Substitutions in an antibody Fv modeled against the flagellar export chaperone FlgN

The binder covers a mostly helical surface of FlgN from Actinomycetota, where hydrophobic side chains lie among polar and acidic ones, along with a nearby loop. All structures and outcomes here are computed, with a prediction rather than an assay deciding each comparison.

Target: MRLREVSDILWRERRLLELLQFKLTEEQLLVAAGRVRWLPSATREVELIMIELQRAELTRAVAVDELAIDLGLVPNPSLAELAAAAPDPWNGVFERHRHALDVAVVEVNALADESHRLLACKVDDIRAALQKVEATT

Starting Fv: VH: QVQLQQPGAELVKPGASVKLSCKASGYFFMLGSIHWVKQRPGRGLEWIGRIRVLLGDTKYNEKFKSKATLTVDKPSSTAYMQLSSLTSEDSAVYYCARVRLFGNGAMDYWGQGTTVTVSS VL: QAVVTQESALTTSPGETVTLTCRSSTGAVTTGNGANWVQEKPDHLFTGLIGGTSNRFPGVPARFSGSLIGNKAALTITGAQTEDEAIYFCALVYNGRWVFGGGTKLTVL

Predicted structure:
Amino acid sequence: MRLREVSDILWRERRLLELLQFKLTEEQLLVAAGRVRWLPSATREVELIMIELQRAELTRAVAVDELAIDLGLVPNPSLAELAAAAPDPWNGVFERHRHALDVAVVEVNALADESHRLLACKVDDIRAALQKVEATT
Amino acid sequence: QVQLQQPGAELVKPGASVKLSCKASGYFFMLGSIHWVKQRPGRGLEWIGRIRVLLGDTKYNEKFKSKATLTVDKPSSTAYMQLSSLTSEDSAVYYCARVRLFGNGAMDYWGQGTTVTVSS
Amino acid sequence: QAVVTQESALTTSPGETVTLTCRSSTGAVTTGNGANWVQEKPDHLFTGLIGGTSNRFPGVPARFSGSLIGNKAALTITGAQTEDEAIYFCALVYNGRWVFGGGTKLTVL
């Protein structure tokens, strides 16, 4: 029961991380295509997904503490500790979640940093263009 | 370049409060948390607490729960720590450090530290 | 209340392998403690080396590695350099709360 609940929360986090990768990639493509009109909407969508991830993380913390009691673990175990203590087949399920989350987090962090860099450069380009217009009027 | 910029020094009187700043740049500030660490000679490093940027939720070391208050200002990408009711025991170097969302609790980038001196 | 213990000092020579350890008062260190290793060089220059027990940060030389050895977290420097002379702190995480060790002063002669 609690094993499935934690696994369902982890699946939700994995789906949200995948969606976040997609939305960050969309934002980068909009910058590359010069579609400045859509950038505020793309940024808002990224922020909404990050909010949902933070909420899912809080929900997981509660569910994991309850599961830890059932498994005889200290409070706030890692996914690795849960996997080691969980009965078959849940030991394999949690290890696969742990690995998938580790990979997704690396990808999200890289994409987020690239998007930040690209947006900063685009703001500078817009400023330079506006200065040229002002100088010729 | 990821940077966490802190003021170099603060001189304050006993009983007063001080608000220390940590300005982040070069990364997506909303994605992760800022941790605060105290350093005194002979006492090593003490974790004070952390604030997660997006929702502003905090967690504190019990020793500092009545001493420190953590906040963020998202528009300026700046984290703050207020220290209240200062005593000589609060004289130390205070660092901010970054931990990414799902970064496995990894403090990868550190500020240069603010030296707080509590003197009459 | 957890206490994290490190060797107070270690001495090595250039080219040697040295291992720093990090022990928890609560029991065996696990990956759930997310061991962090940070280097302090003169002038309060802190640099993160390792997080999550074994994950080396970008730009950290490959000679630094993190692991669990016995019941402890470990930082291994394979082929120590003179510039590795520093104080090394570990931190262990318990229920989202961080506890630093006392630091190990590494001397490279």

Numbering is sequential along each chain. Binder residues are marked VH or VL, and unmarked residues belong to the target. The starting Fv serves as the current lead until a variant improves on it.

In the first trial, it would seem that VH L31Q in CDR-H1 leaves predicted affinity lower. The leucine rests against M50 and N109, whereas the variant has no reliable pose. A polar amide may be a poor partner for the methionine.

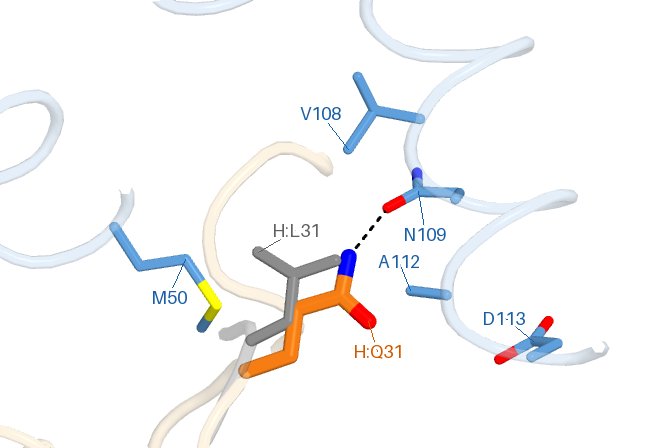
VH L31Q near M50 and N109, with the old side chain in gray, the new one in orange and target residues in blue. Only one of the repeated predictions is pictured each time, with dashes for its possible hydrogen bonds; the text goes by what most predictions agree on, which may be fewer bonds.

The next trial models VH L54F in CDR-H2, which appears to impair binding. The leucine contacts M50, I51 and Q54. A rigid ring may fit less well there, but the variant's placement is too uncertain to tell.

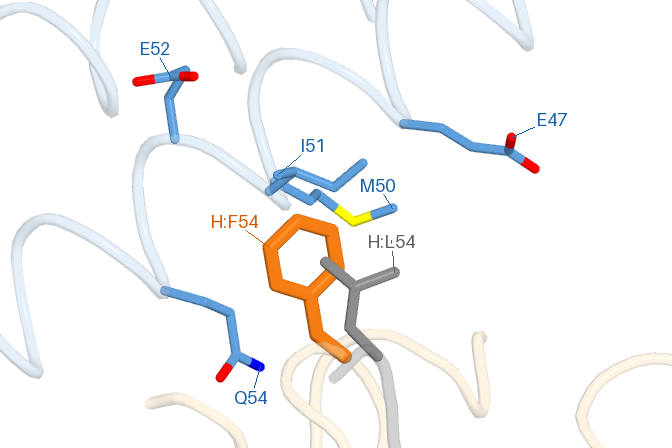
VH L54F laid onto the earlier design's pose, near M50, I51 and Q54.

VH L31I lowers predicted affinity, and again no dependable pose emerges. Isoleucine is as hydrophobic as leucine but branches closer to the backbone, so shape probably matters beside M50.

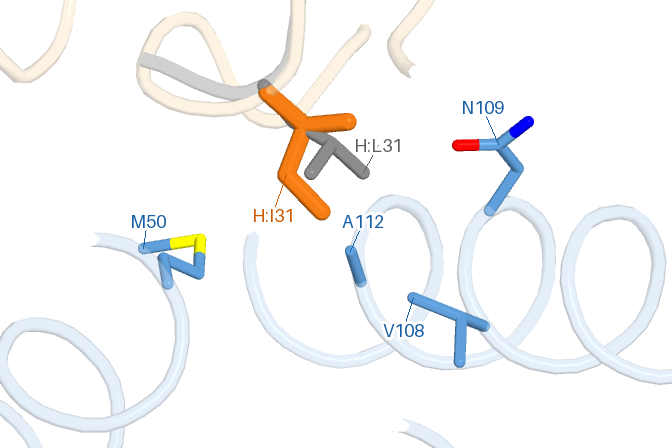
VH L31I near M50, N109 and A112.

The complex bearing VH F28R in CDR-H1 is predicted to be tighter than the current lead's. The phenylalanine lies against V46, M50 and A112, while the arginine forms a salt bridge with E27, a plausible source of the gain. In CDR-H3, VH L101 now meets Q54, and VH F102 gives up E57 but gains a backbone hydrogen bond to N109. This variant becomes the current lead.

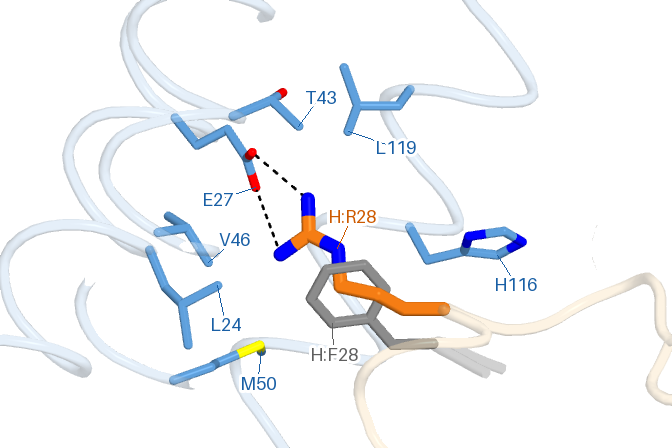
VH F28R near E27, V46 and M50.

Following VH L31F, predicted affinity increases greatly. The leucine in the current lead contacts only M50, but the ring reaches L24, V46, M50 and A112. It thus covers the hydrophobic patch that VH F28 previously occupied, apparently with a reach that glutamine and isoleucine lack, although those were tried before that patch was vacated. The substitution is carried forward with VH F28R.

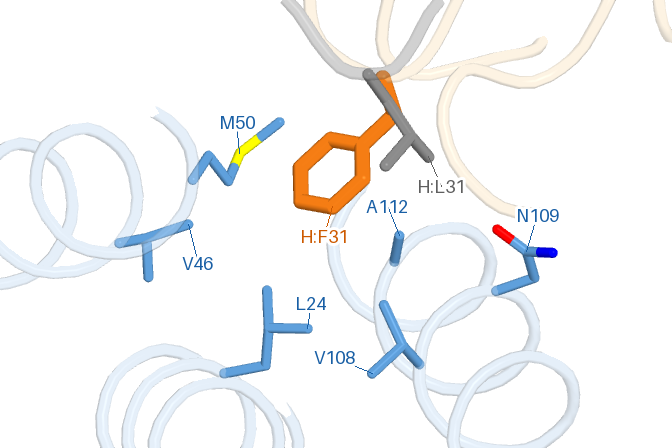
VH L31F near L24, V46, M50 and A112.

Against this new lead, the VH D57K variant in CDR-H2 loses on predicted affinity. The aspartate only grazes Q54, and the lysine makes no lasting contact. So small a change in contacts does not explain the loss.

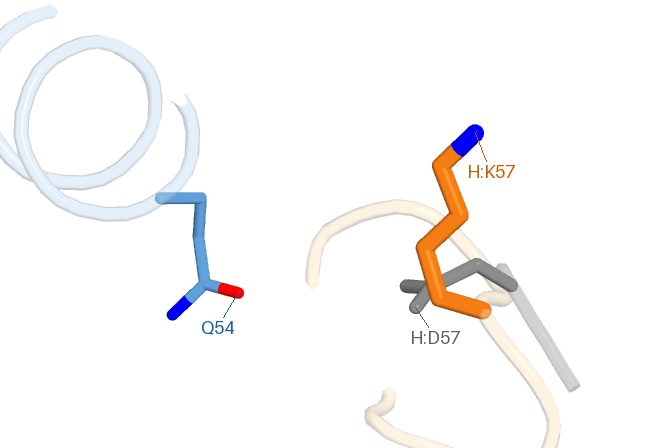
VH D57K near Q54.

VH F102L in CDR-H3 would seem to leave modeled affinity lower. The phenylalanine contacts L20, M50, L53, V105 and V108. Leucine keeps the backbone hydrogen bond to N109 but no longer reaches L20 or L53, suggesting that it underfills this hydrophobic site.

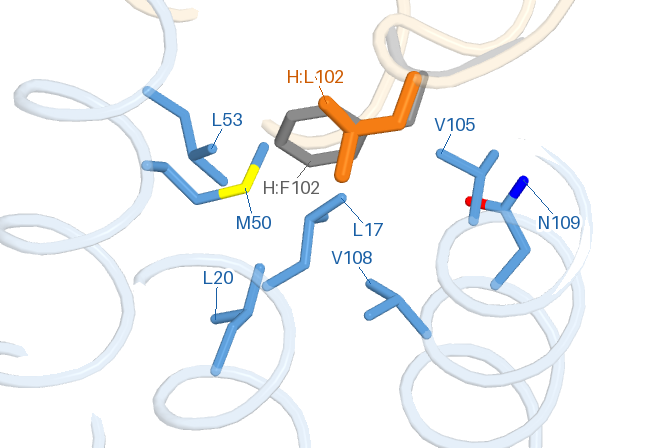
VH F102L near L20, M50, L53, V105 and V108.

When VH D57I is modeled, it appears to impair binding. Isoleucine brushes Q54 and L58, adding little to the aspartate's marginal contact. Since both a basic and a hydrophobic replacement fall short, the aspartate may support the loop itself.

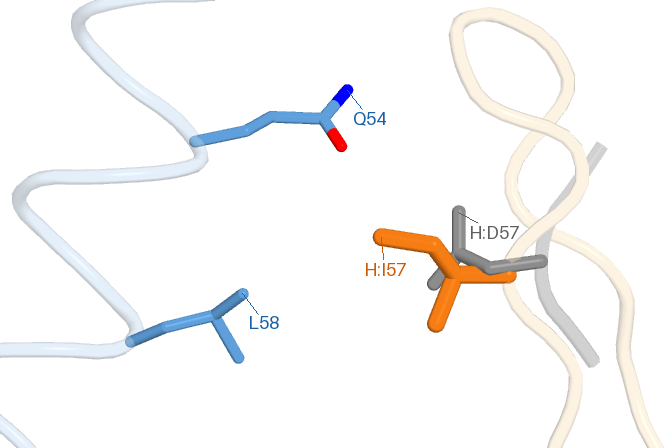
VH D57I near Q54 and L58.

VH R52N in CDR-H2 lowers computed affinity. Arginine and asparagine both hydrogen bond to Q54, so that bond alone is apparently insufficient. VH L54, VH L101 and VH F102 pick up E47, M50 and L17, respectively, but VH F102 loses L53, and VL T30 loses its hydrogen bond and packing with E81. The long, charged arginine may help seat both chains on this acidic surface.

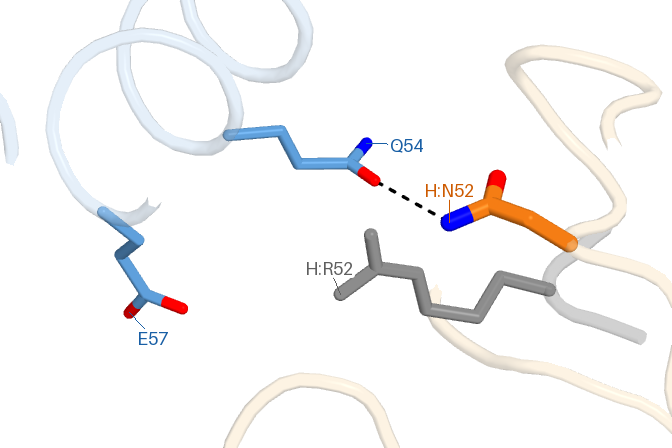
VH R52N near Q54 and E57.

With VH Y27H in CDR-H1, the complex is predicted to be much looser. The tyrosine scarcely meets H116, whereas the histidine makes a backbone hydrogen bond to it. However, packing is lost between VH F102 and M50 and between VL T30 and E81. The tyrosine may shape the loop, though the contacts leave the size of the drop unexplained.

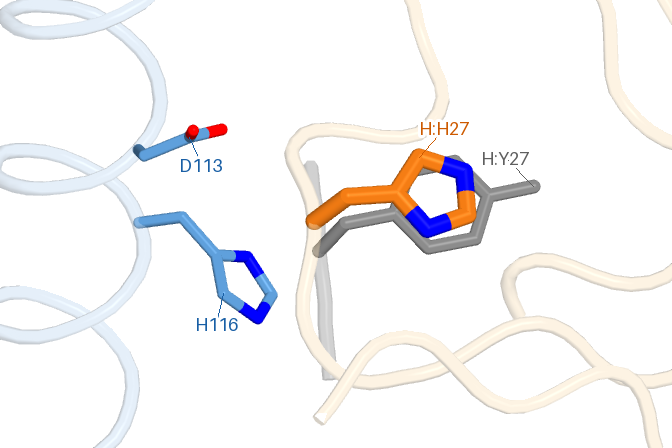
VH Y27H near D113 and H116.

Predicted affinity is roughly maintained following VL F57I in CDR-L2. Neither side chain makes a persistent contact with the target, consistent with a position outside the interface. The current lead is kept.

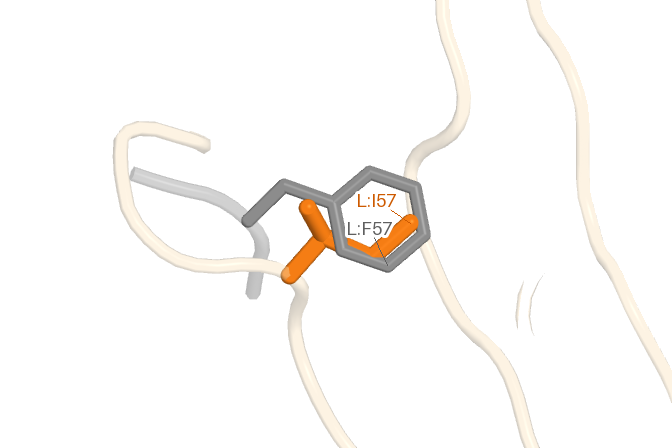
VL F57I, with no target residue close enough to be drawn.

The VH L101P variant in CDR-H3 loses to the current lead on modeled affinity. The leucine rests on Q54, while proline only skims V105 and N109. VH L54 gains contact with E47, but the backbone hydrogen bond from VH F102 to N109 disappears. Proline's constrained backbone may misalign its neighbor.

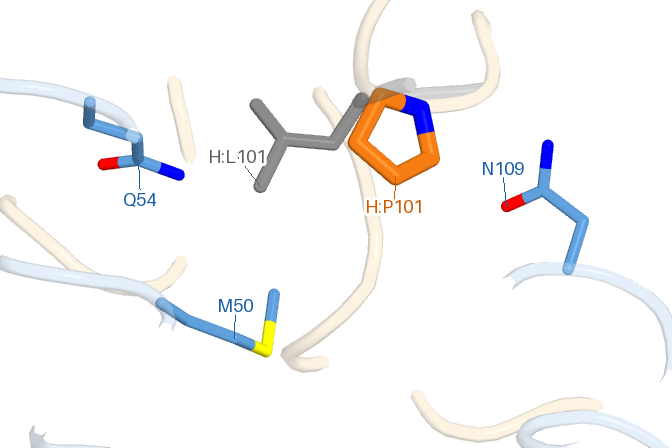
VH L101P near Q54 and N109.

It would seem that VH L54E leaves predicted affinity far lower. Of the leucine's contacts with M50, I51 and Q54, glutamate keeps only I51, and its negative charge sits close to E47. VH F31 gains L20, but VH F102 loses its hydrogen bond to N109. Repulsion probably compounds the poorer packing at a site that also disfavors phenylalanine.

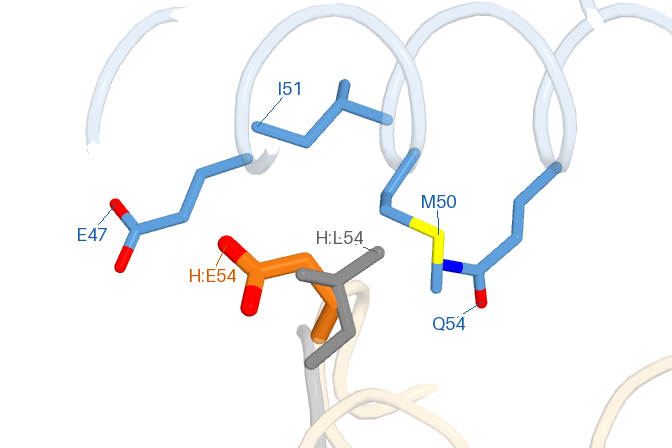
VH L54E near E47, M50, I51 and Q54.

Modeling VH R52Y indicates severely impaired binding. The arginine's hydrogen bond to Q54 goes, and tyrosine finds no stable partner on the target. The bond from VH F102 to N109 and the packing of VL T30 on E81 also vanish. As with asparagine, removing the arginine seems to unsettle the wider interface.

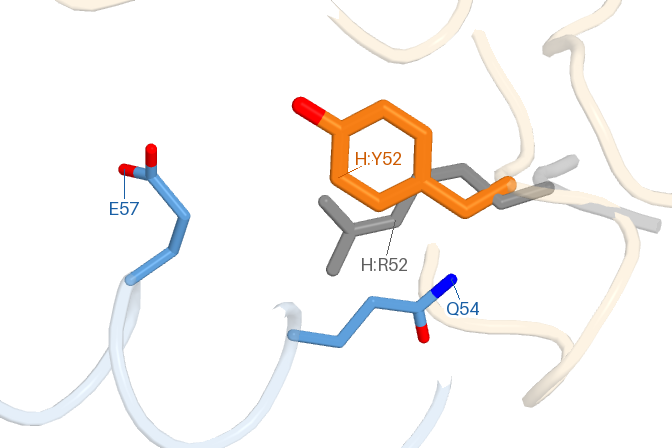
VH R52Y near Q54 and E57.

VH L55Q in CDR-H2 lowers predicted affinity. Both side chains lie against I51, but the polar glutamine is presumably less suited to it. VH L101 also loses Q54, while VH L54 gains E47 and VH F102 gains L17.

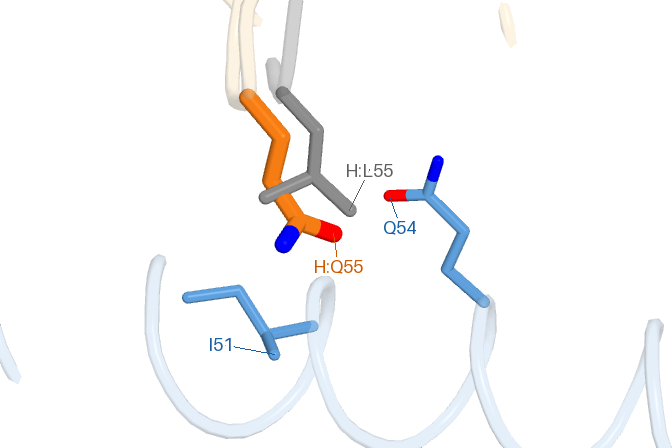
VH L55Q near I51 and Q54.

The complex bearing VL N95S in CDR-L3 is predicted to be about as tight as the current lead's. Serine preserves the asparagine's hydrogen bond to N76, although packing on N76 and the contact of VH L101 with Q54 are lost. A small polar group appears sufficient, and the substitution is not carried forward.

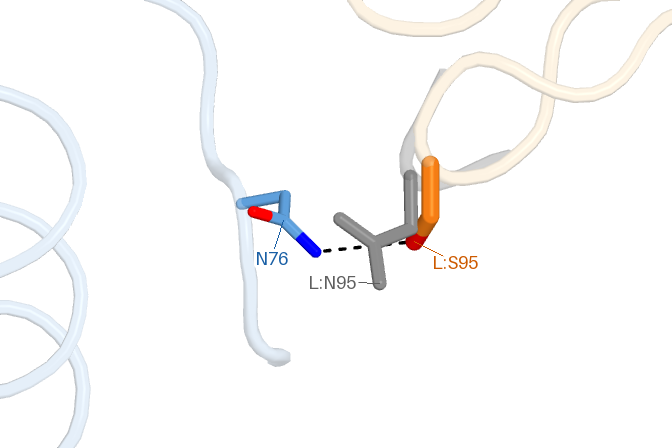
VL N95S near N76.

The best design overall combines VH F28R and VH L31F. It has a confidently modeled interface and is predicted to bind far better than the starting Fv.

Final Fv: VH: QVQLQQPGAELVKPGASVKLSCKASGYRFMFGSIHWVKQRPGRGLEWIGRIRVLLGDTKYNEKFKSKATLTVDKPSSTAYMQLSSLTSEDSAVYYCARVRLFGNGAMDYWGQGTTVTVSS VL: QAVVTQESALTTSPGETVTLTCRSSTGAVTTGNGANWVQEKPDHLFTGLIGGTSNRFPGVPARFSGSLIGNKAALTITGAQTEDEAIYFCALVYNGRWVFGGGTKLTVL

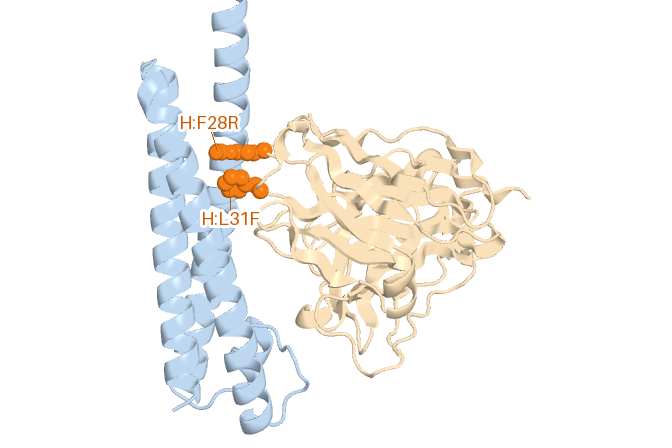
The whole final complex, with the target in pale blue, the binder in pale orange and the side chains that differ from the start as orange spheres.

For this target, the predictions favor two aromatic side chains flanking M50: VH F31 against L24, V46 and A112, and VH F102 against L20, L53, V105 and V108, with its backbone bonded to N109. Leucines at VH 54, 55 and 101 extend the packing over I51 and Q54. Arginine is favored at VH 28, where it pairs with E27 and hydrogen bonds to S115, and at VH 52, where it bonds to Q54. VH R100 pairs with D113, and VL T30 and VL T31 bond to E81 and S78, though none of these three was varied. Either asparagine or serine at VL 95 serves N76, and VL 57 tolerates isoleucine.

The predictions disfavor negative charge beside E47, a ring at VH 54, glutamine at the hydrophobic contacts, smaller side chains at the two aromatic sites and proline at VH 101. They also favor retaining VH Y27 and VH D57, even though both make little contact with the target.